Target, an addiction module antidote protein of the HigA family from Hyphomicrobiales (possibly one domain of it): MNAETDISPAREADLNEISAQDVEDILADYRSADDVTPMHPGELYRIWVMERRNLKVVDVARIAGISREMLHRILRGDAPITARTALGLAEAANNEPEFWLRAQMIYDLWHERERRRAKSAACA

Starting minibinder, 64 residues: MKKYTAKEIFKLAKENDVPASMVQALLLAIKEDPKFGKELLEDIEERQEENPDVPLVDIFKGLQ

Predicted structure:
Amino acid sequence: MNAETDISPAREADLNEISAQDVEDILADYRSADDVTPMHPGELYRIWVMERRNLKVVDVARIAGISREMLHRILRGDAPITARTALGLAEAANNEPEFWLRAQMIYDLWHERERRRAKSAACA
Amino acid sequence: MKKYTAKEIFKLAKENDVPASMVQALLLAIKEDPKFGKELLEDIEERQEENPDVPLVDIFKGLQ
Repeated sequence: MNAETDISPAREADLNEISAQDVEDILADYRSADDVTPMHPGELYRIWVMERRNLKVVDVARIAGISREMLHRILRGDAPITARTALGLAEAANNEPEFWLRAQMIYDLWHERERRRAKSAACA
Repeated sequence: MKKYTAKEIFKLAKENDVPASMVQALLLAIKEDPKFGKELLEDIEERQEENPDVPLVDIFKGLQ
């Protein structure tokens, strides 16, 4: 009798398998910690794409179709990643533009909520 | 050499005071761009195995 079916379940212990429920559970732990200031997506790009892969600003700007000055501003967190720049930056990173846009959205919402909270406190 | 599951990497990150912002960003990558997220996780795992004396927070930053 062939035992091939008994081997398959052992291989399903994938190192990188994370379910949607696992993501929710992990994030819930961090939300209760009250200390999550989101990173600017430009800083993530600098760390995870530029520095990790040792890419040069001139090359990434050329691929992404933006000026070096604009790329520098994005990498410092001084300019947002827009739909247009997300497409170019993702092409240079060989990844999905939706990631950069979602990270920007999370950053923007957090900072707008913080701005409103601080404004309300000042009026009190 | 030990090999970590993704869940184990996140448990270690929490236990070793890796900034929540880095963990949040990595989870976002896994959700929105699974190929990119797996690349990052595999790099963290590889660096942890090769550099067991380096604090995990520095390995997360070393994804640079």

The site is mostly helical. The binder's second helix runs from target I26, L27 and Y30, past the loop carrying M39, to W48 and F99. Its first helix meets target I18 and D22, and its third meets W48, R52 and R53. All structures and binding outcomes here are predictions, and none is measured. Each design is compared with its parent, the best design up to that point, and replacements are always in the binder.

The first design combines A6S and A25V. A6 rests against target I18, and A25 against target L44 and W48. The pair likely disfavors complex formation, and the parent stays. S6 still meets I18, while V25 keeps L44 but trades W48 for target F99. Binder F36 also loses W48, so the branched valine may crowd this area, though its effect is not isolated.

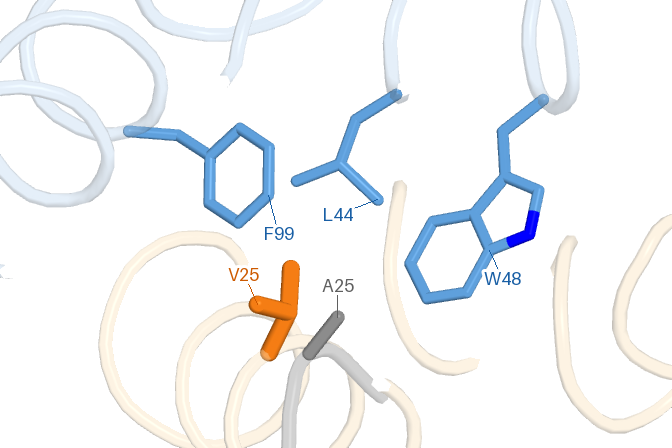
A25V with target L44, W48 and F99; close-ups show the old side chain in gray, the new in orange and target residues in blue. Dashes in these pictures mark polar contacts in a single prediction; the text goes by what most predictions agree on, which may be fewer bonds.

A20P and D43Y alter an alanine lying against target Y30 and V36 and an aspartate grazing target R52. The prediction is essentially unchanged binding, so neither is kept. P20 retains only V36, and Y43 leans on R52, possibly offsetting the loss.

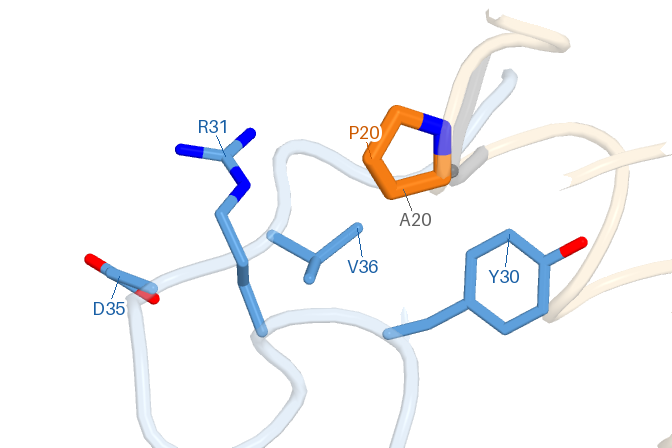
A20P with target Y30, R31, D35 and V36.

M22L replaces a methionine that contacts target M39. It is predicted to raise affinity and becomes the parent. L22 keeps M39, and nearby binder L26 now reaches target W48. The shorter, less flexible leucine may help the helix settle against this nonpolar surface.

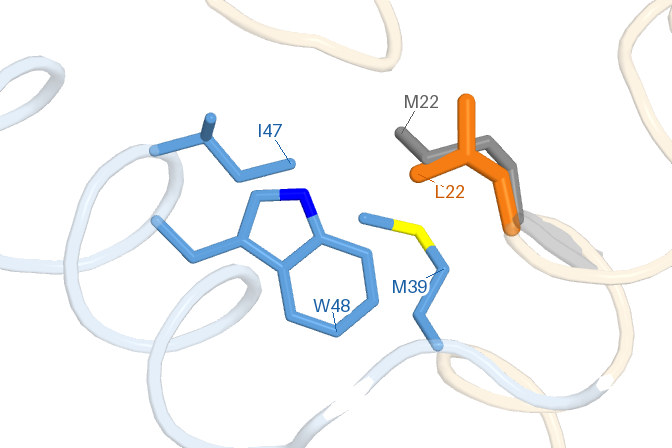
M22L with target M39, I47 and W48.

L22Q, L26S and E39Q remove the leucines touching target M39 and W48 and a glutamate paired with target R53. The set likely disfavors complex formation strongly and is discarded. The binder shifts: Q22 moves to W48, S26 has no lasting contact, Q39 only skims target R52 and R53, and binder K7 loses its salt bridge to target D22. Polar groups probably suit this hydrophobic patch poorly, although the replacements are not separated.

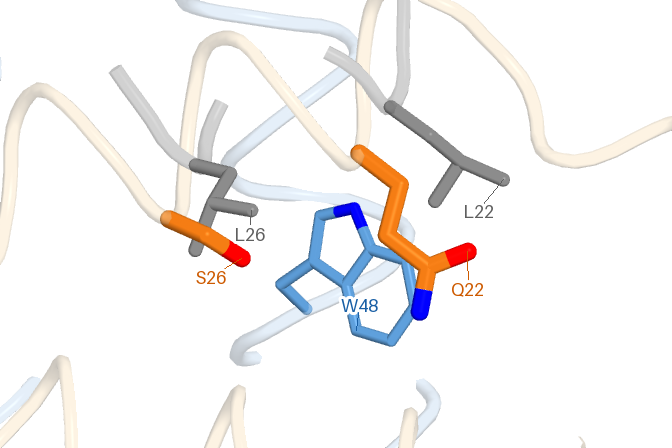
L22Q and L26S with target W48, the old binder laid onto the new pose.

K14I and E45K change a lysine salt-bridged to target D29 and a glutamate with no consistent target partner. Binding is predicted to improve, and both carry forward. I14 lies against target D29 and Y30, K45 hydrogen-bonds to target N16, and binder V18 gains a backbone hydrogen bond with Y30. Either replacement could be responsible, and the added positive charge at 45 may suit the target's acidic N-terminal region.

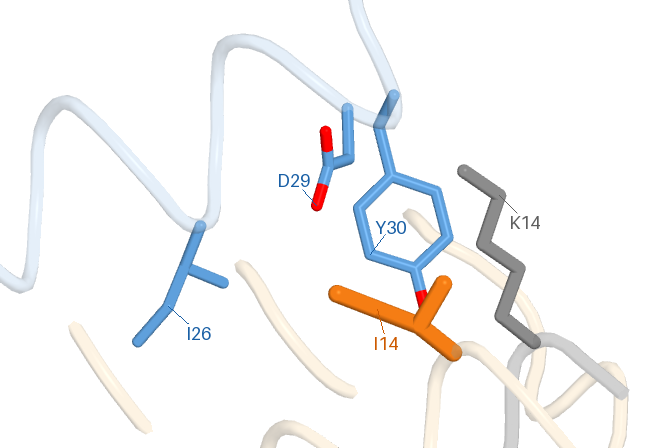
K14I with target I26, D29 and Y30.

A13G, L41H and D43E alter residues that brush target Y30, brush target N16 and form a salt bridge with target R52, respectively. Predicted affinity falls sharply, and the parent stands. The complex cannot be modelled reliably, so contacts offer no explanation. Glycine in a helix and histidine in place of leucine could destabilize the binder itself.

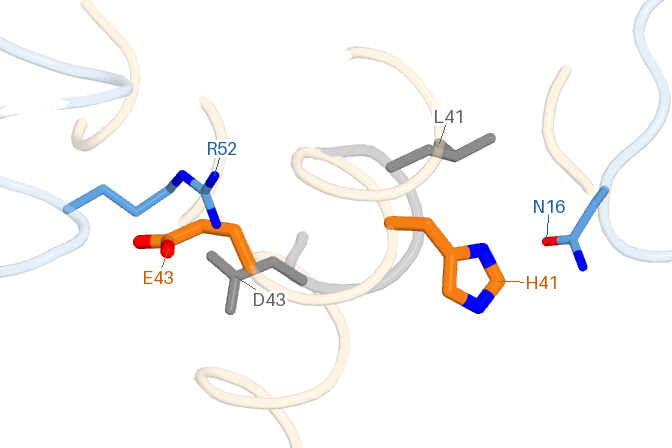
L41H and D43E with target N16 and R52, the variant laid onto the parent's pose.

A29T and E42W enlarge an alanine against target F99 and a glutamate at the fringe of target N16. The pair likely disfavors complex formation and is dropped. T29 keeps F99 and W42 reaches target R11 and L15, but the binder shifts and gives up contacts with target L27, Y30 and P38. The added bulk may pull it from a better fit.

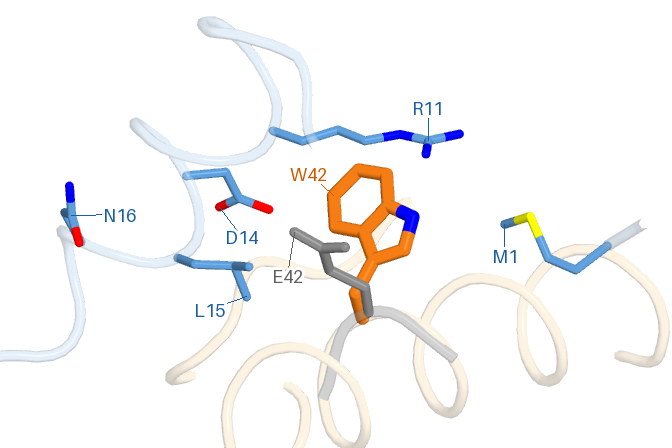
E42W with target M1, R11, D14, L15 and N16.

The next design carries I14K, S21N and V54K. I14 touches target D29 and Y30, S21 touches target P38 and M39, and V54 has no regular target contact. The prediction is enhanced binding, and this becomes the parent. The restored K14 hydrogen-bonds to the D29 backbone, while K54 finds no partner. N21 keeps the serine's contacts, adds target V36 and hydrogen-bonds to the backbone of target T37. An amide suits a loop's exposed backbone, making N21 a plausible but unisolated contributor.

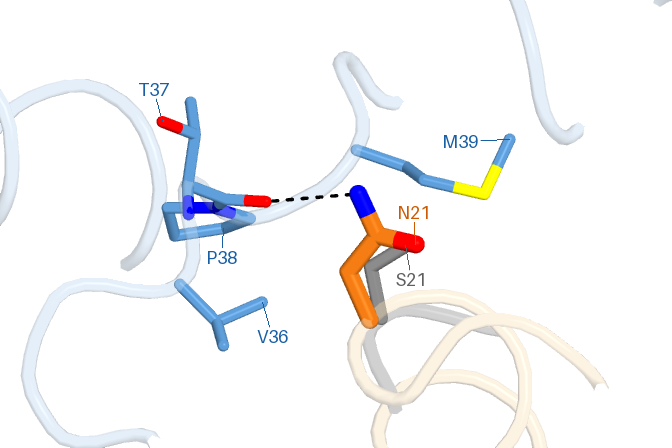
S21N with target V36, T37, P38 and M39.

A6S, L28D and K35R change an alanine beside target L15 and N16, a leucine nestled among target F99, R102, A103 and I106, and a lysine just reaching target N94. Predicted affinity stays about level, and the parent is retained. S6 hydrogen-bonds to the N16 backbone, D28 makes only glancing contacts, and R35 makes none that persist. L28 may matter less than its position suggests, or gains such as a salt bridge from binder K14 to target D29 may compensate.

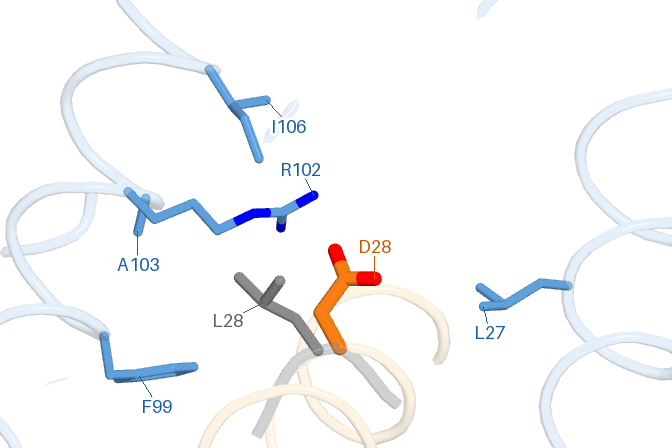
L28D with target L27, F99, R102, A103 and I106.

K35F and E39K replace the lysine near target N94 and the glutamate salt-bridged to target R52 and R53. They likely leave complex formation unaffected and are not adopted. Neither new side chain holds a target contact, but binder I59 and F60 gain backbone hydrogen bonds with R52. The arginine apparently finds other partners, which may make the E39 salt bridges dispensable.

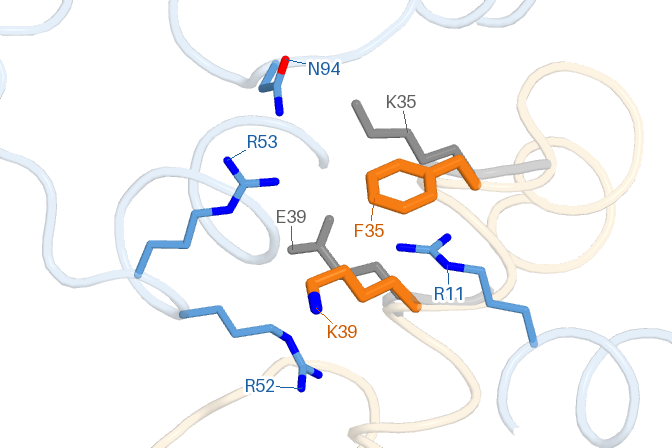
E39K and K35F with target R11, R52, R53 and N94.

L63K replaces a leucine near the binder's C-terminus that grazes target E51. No appreciable change in binding is predicted, and the parent remains. K63 forms no lasting pair with E51, probably because this peripheral position can point into solvent.

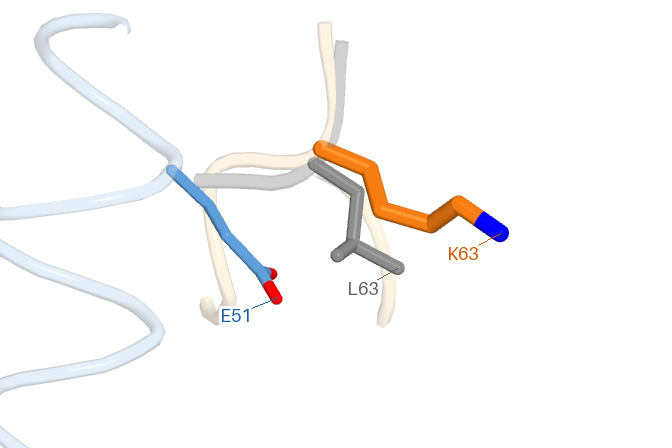
L63K with target E51.

F60I alters a fourth-helix residue with a backbone hydrogen bond to target W48. It lowers predicted affinity and is set aside. The hydrogen bond survives, but binder L22, L27 and K31 lose target W48, V23 and E24, respectively. The phenylalanine may therefore act indirectly, supporting the second helix from within the binder.

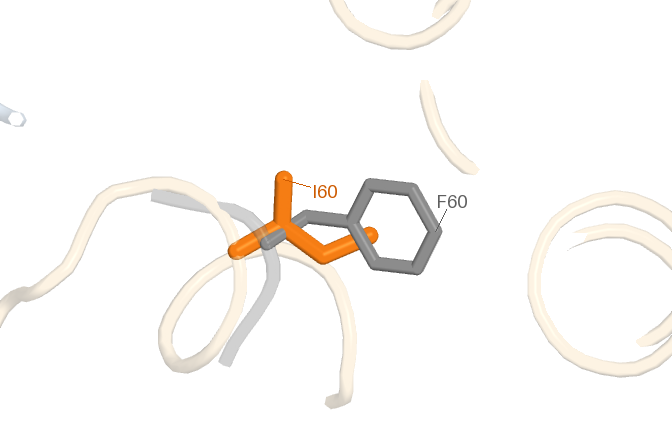
F60I, with no target residue close enough to be drawn.

L40K puts a positive charge in place of a leucine lying against target W48 and R52. It likely disfavors complex formation and is not kept. K40 still touches W48 but sits near the like charge of R52, which loses its salt bridge to binder E39. Repulsion and reduced hydrophobic contact could both contribute.

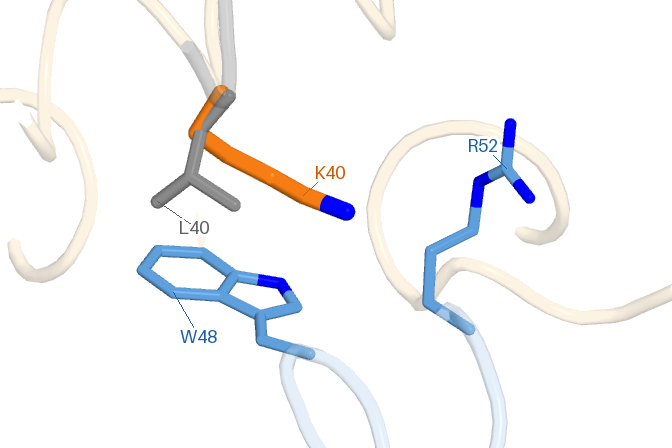
L40K with target W48 and R52.

L40E gives the same leucine position, against target W48 and R52, a negative charge. The prediction is reduced binding, leaving the parent in place. E40 touches W48 and forms salt bridges with target R52 and R53, while binder E39 loses R52. Since both charges fare worse than leucine, the position probably needs nonpolar cover for the tryptophan and the arginine's aliphatic stem.

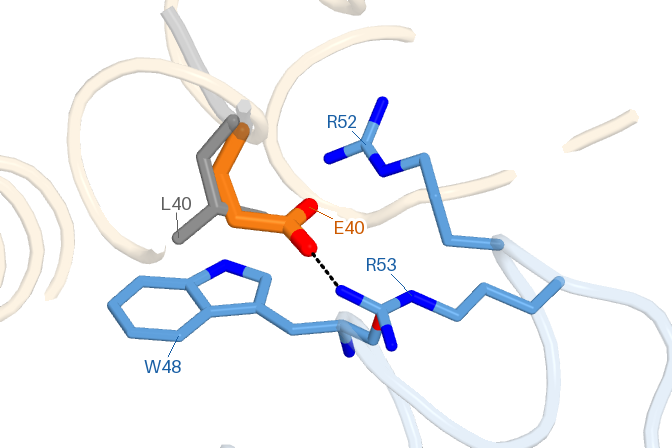
L40E with target W48, R52 and R53.

L22I, L28A and E39S alter the leucine against target M39 and W48, the leucine in the target F99 patch and the glutamate paired with target R52 and R53. Predicted affinity drops, and the set is discarded. I22 keeps M39 but loses W48, while A28 and S39 only brush F99 and R52. Earlier designs tolerate changes at 28 and 39, which casts suspicion on the isoleucine's shape, although the losses may simply accumulate.

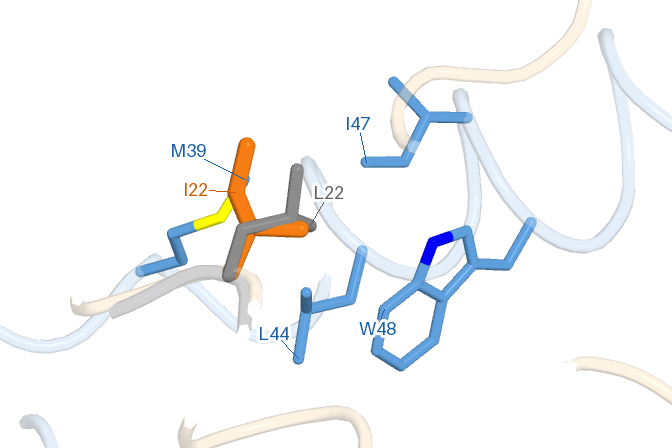
L22I with target M39, L44, I47 and W48.

Another design joins A6N, D33I and K61W. A6 has a backbone hydrogen bond with target L15 and touches N16, D33 hydrogen-bonds to target N95 and the E96 backbone, and K61 lies against target I47. The combination likely disfavors complex formation strongly and is dropped. N6 moves to target I18, I33 touches target E96 and F99, and W61 spans target M39 and I47. The hydrogen bonds at 6 and 33 disappear, as does that from binder F60 to target W48, and the added nonpolar contact apparently cannot replace them.

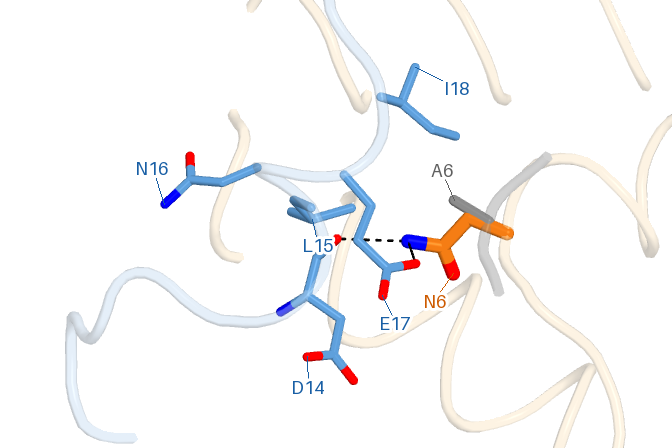
A6N with target D14, L15, N16, E17 and I18.

The best design overall carries S21N, M22L, E45K and V54K. Its interface is modelled with confidence, and it is predicted to bind far better than the starting design.

Final sequence: MKKYTAKEIFKLAKENDVPANLVQALLLAIKEDPKFGKELLEDIKERQEENPDKPLVDIFKGLQ

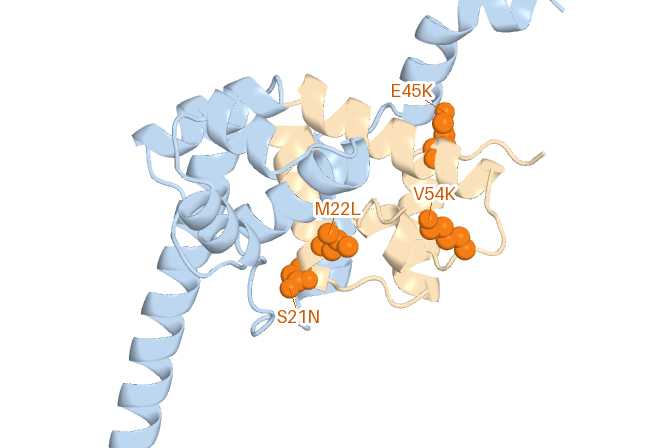
The final complex, with the target in pale blue, the binder in pale orange and side chains that differ from the start as orange spheres.

The predictions favor a hydrophobic center built around target M39, W48 and F99. Binder L22, L26, F36 and L40 cover it, with small alanines at 25 and 29 and phenylalanine at 60 as likely internal support. Single replacements back leucine at 22 and 40 and phenylalanine at 60, while the other preferences rest on contacts or combined changes. Binder F10 and L27 extend the nonpolar contact to target I26.

At the rim, the favored design uses polar side chains: N21 at the target T37 backbone, D33 at target N95 and E96, and K7 and K31 opposite target D22 and E24. Positions 28, 35, 39 and 63 appear more forgiving. The predictions argue against either charge at 40, even with new salt bridges, and against isoleucine at 60. More tentatively, they disfavor polar residues at 22 and 26, branching at 22, 25 or 29 next to the backbone, and nonpolar replacements that sacrifice hydrogen bonds at the target's N95 and E96.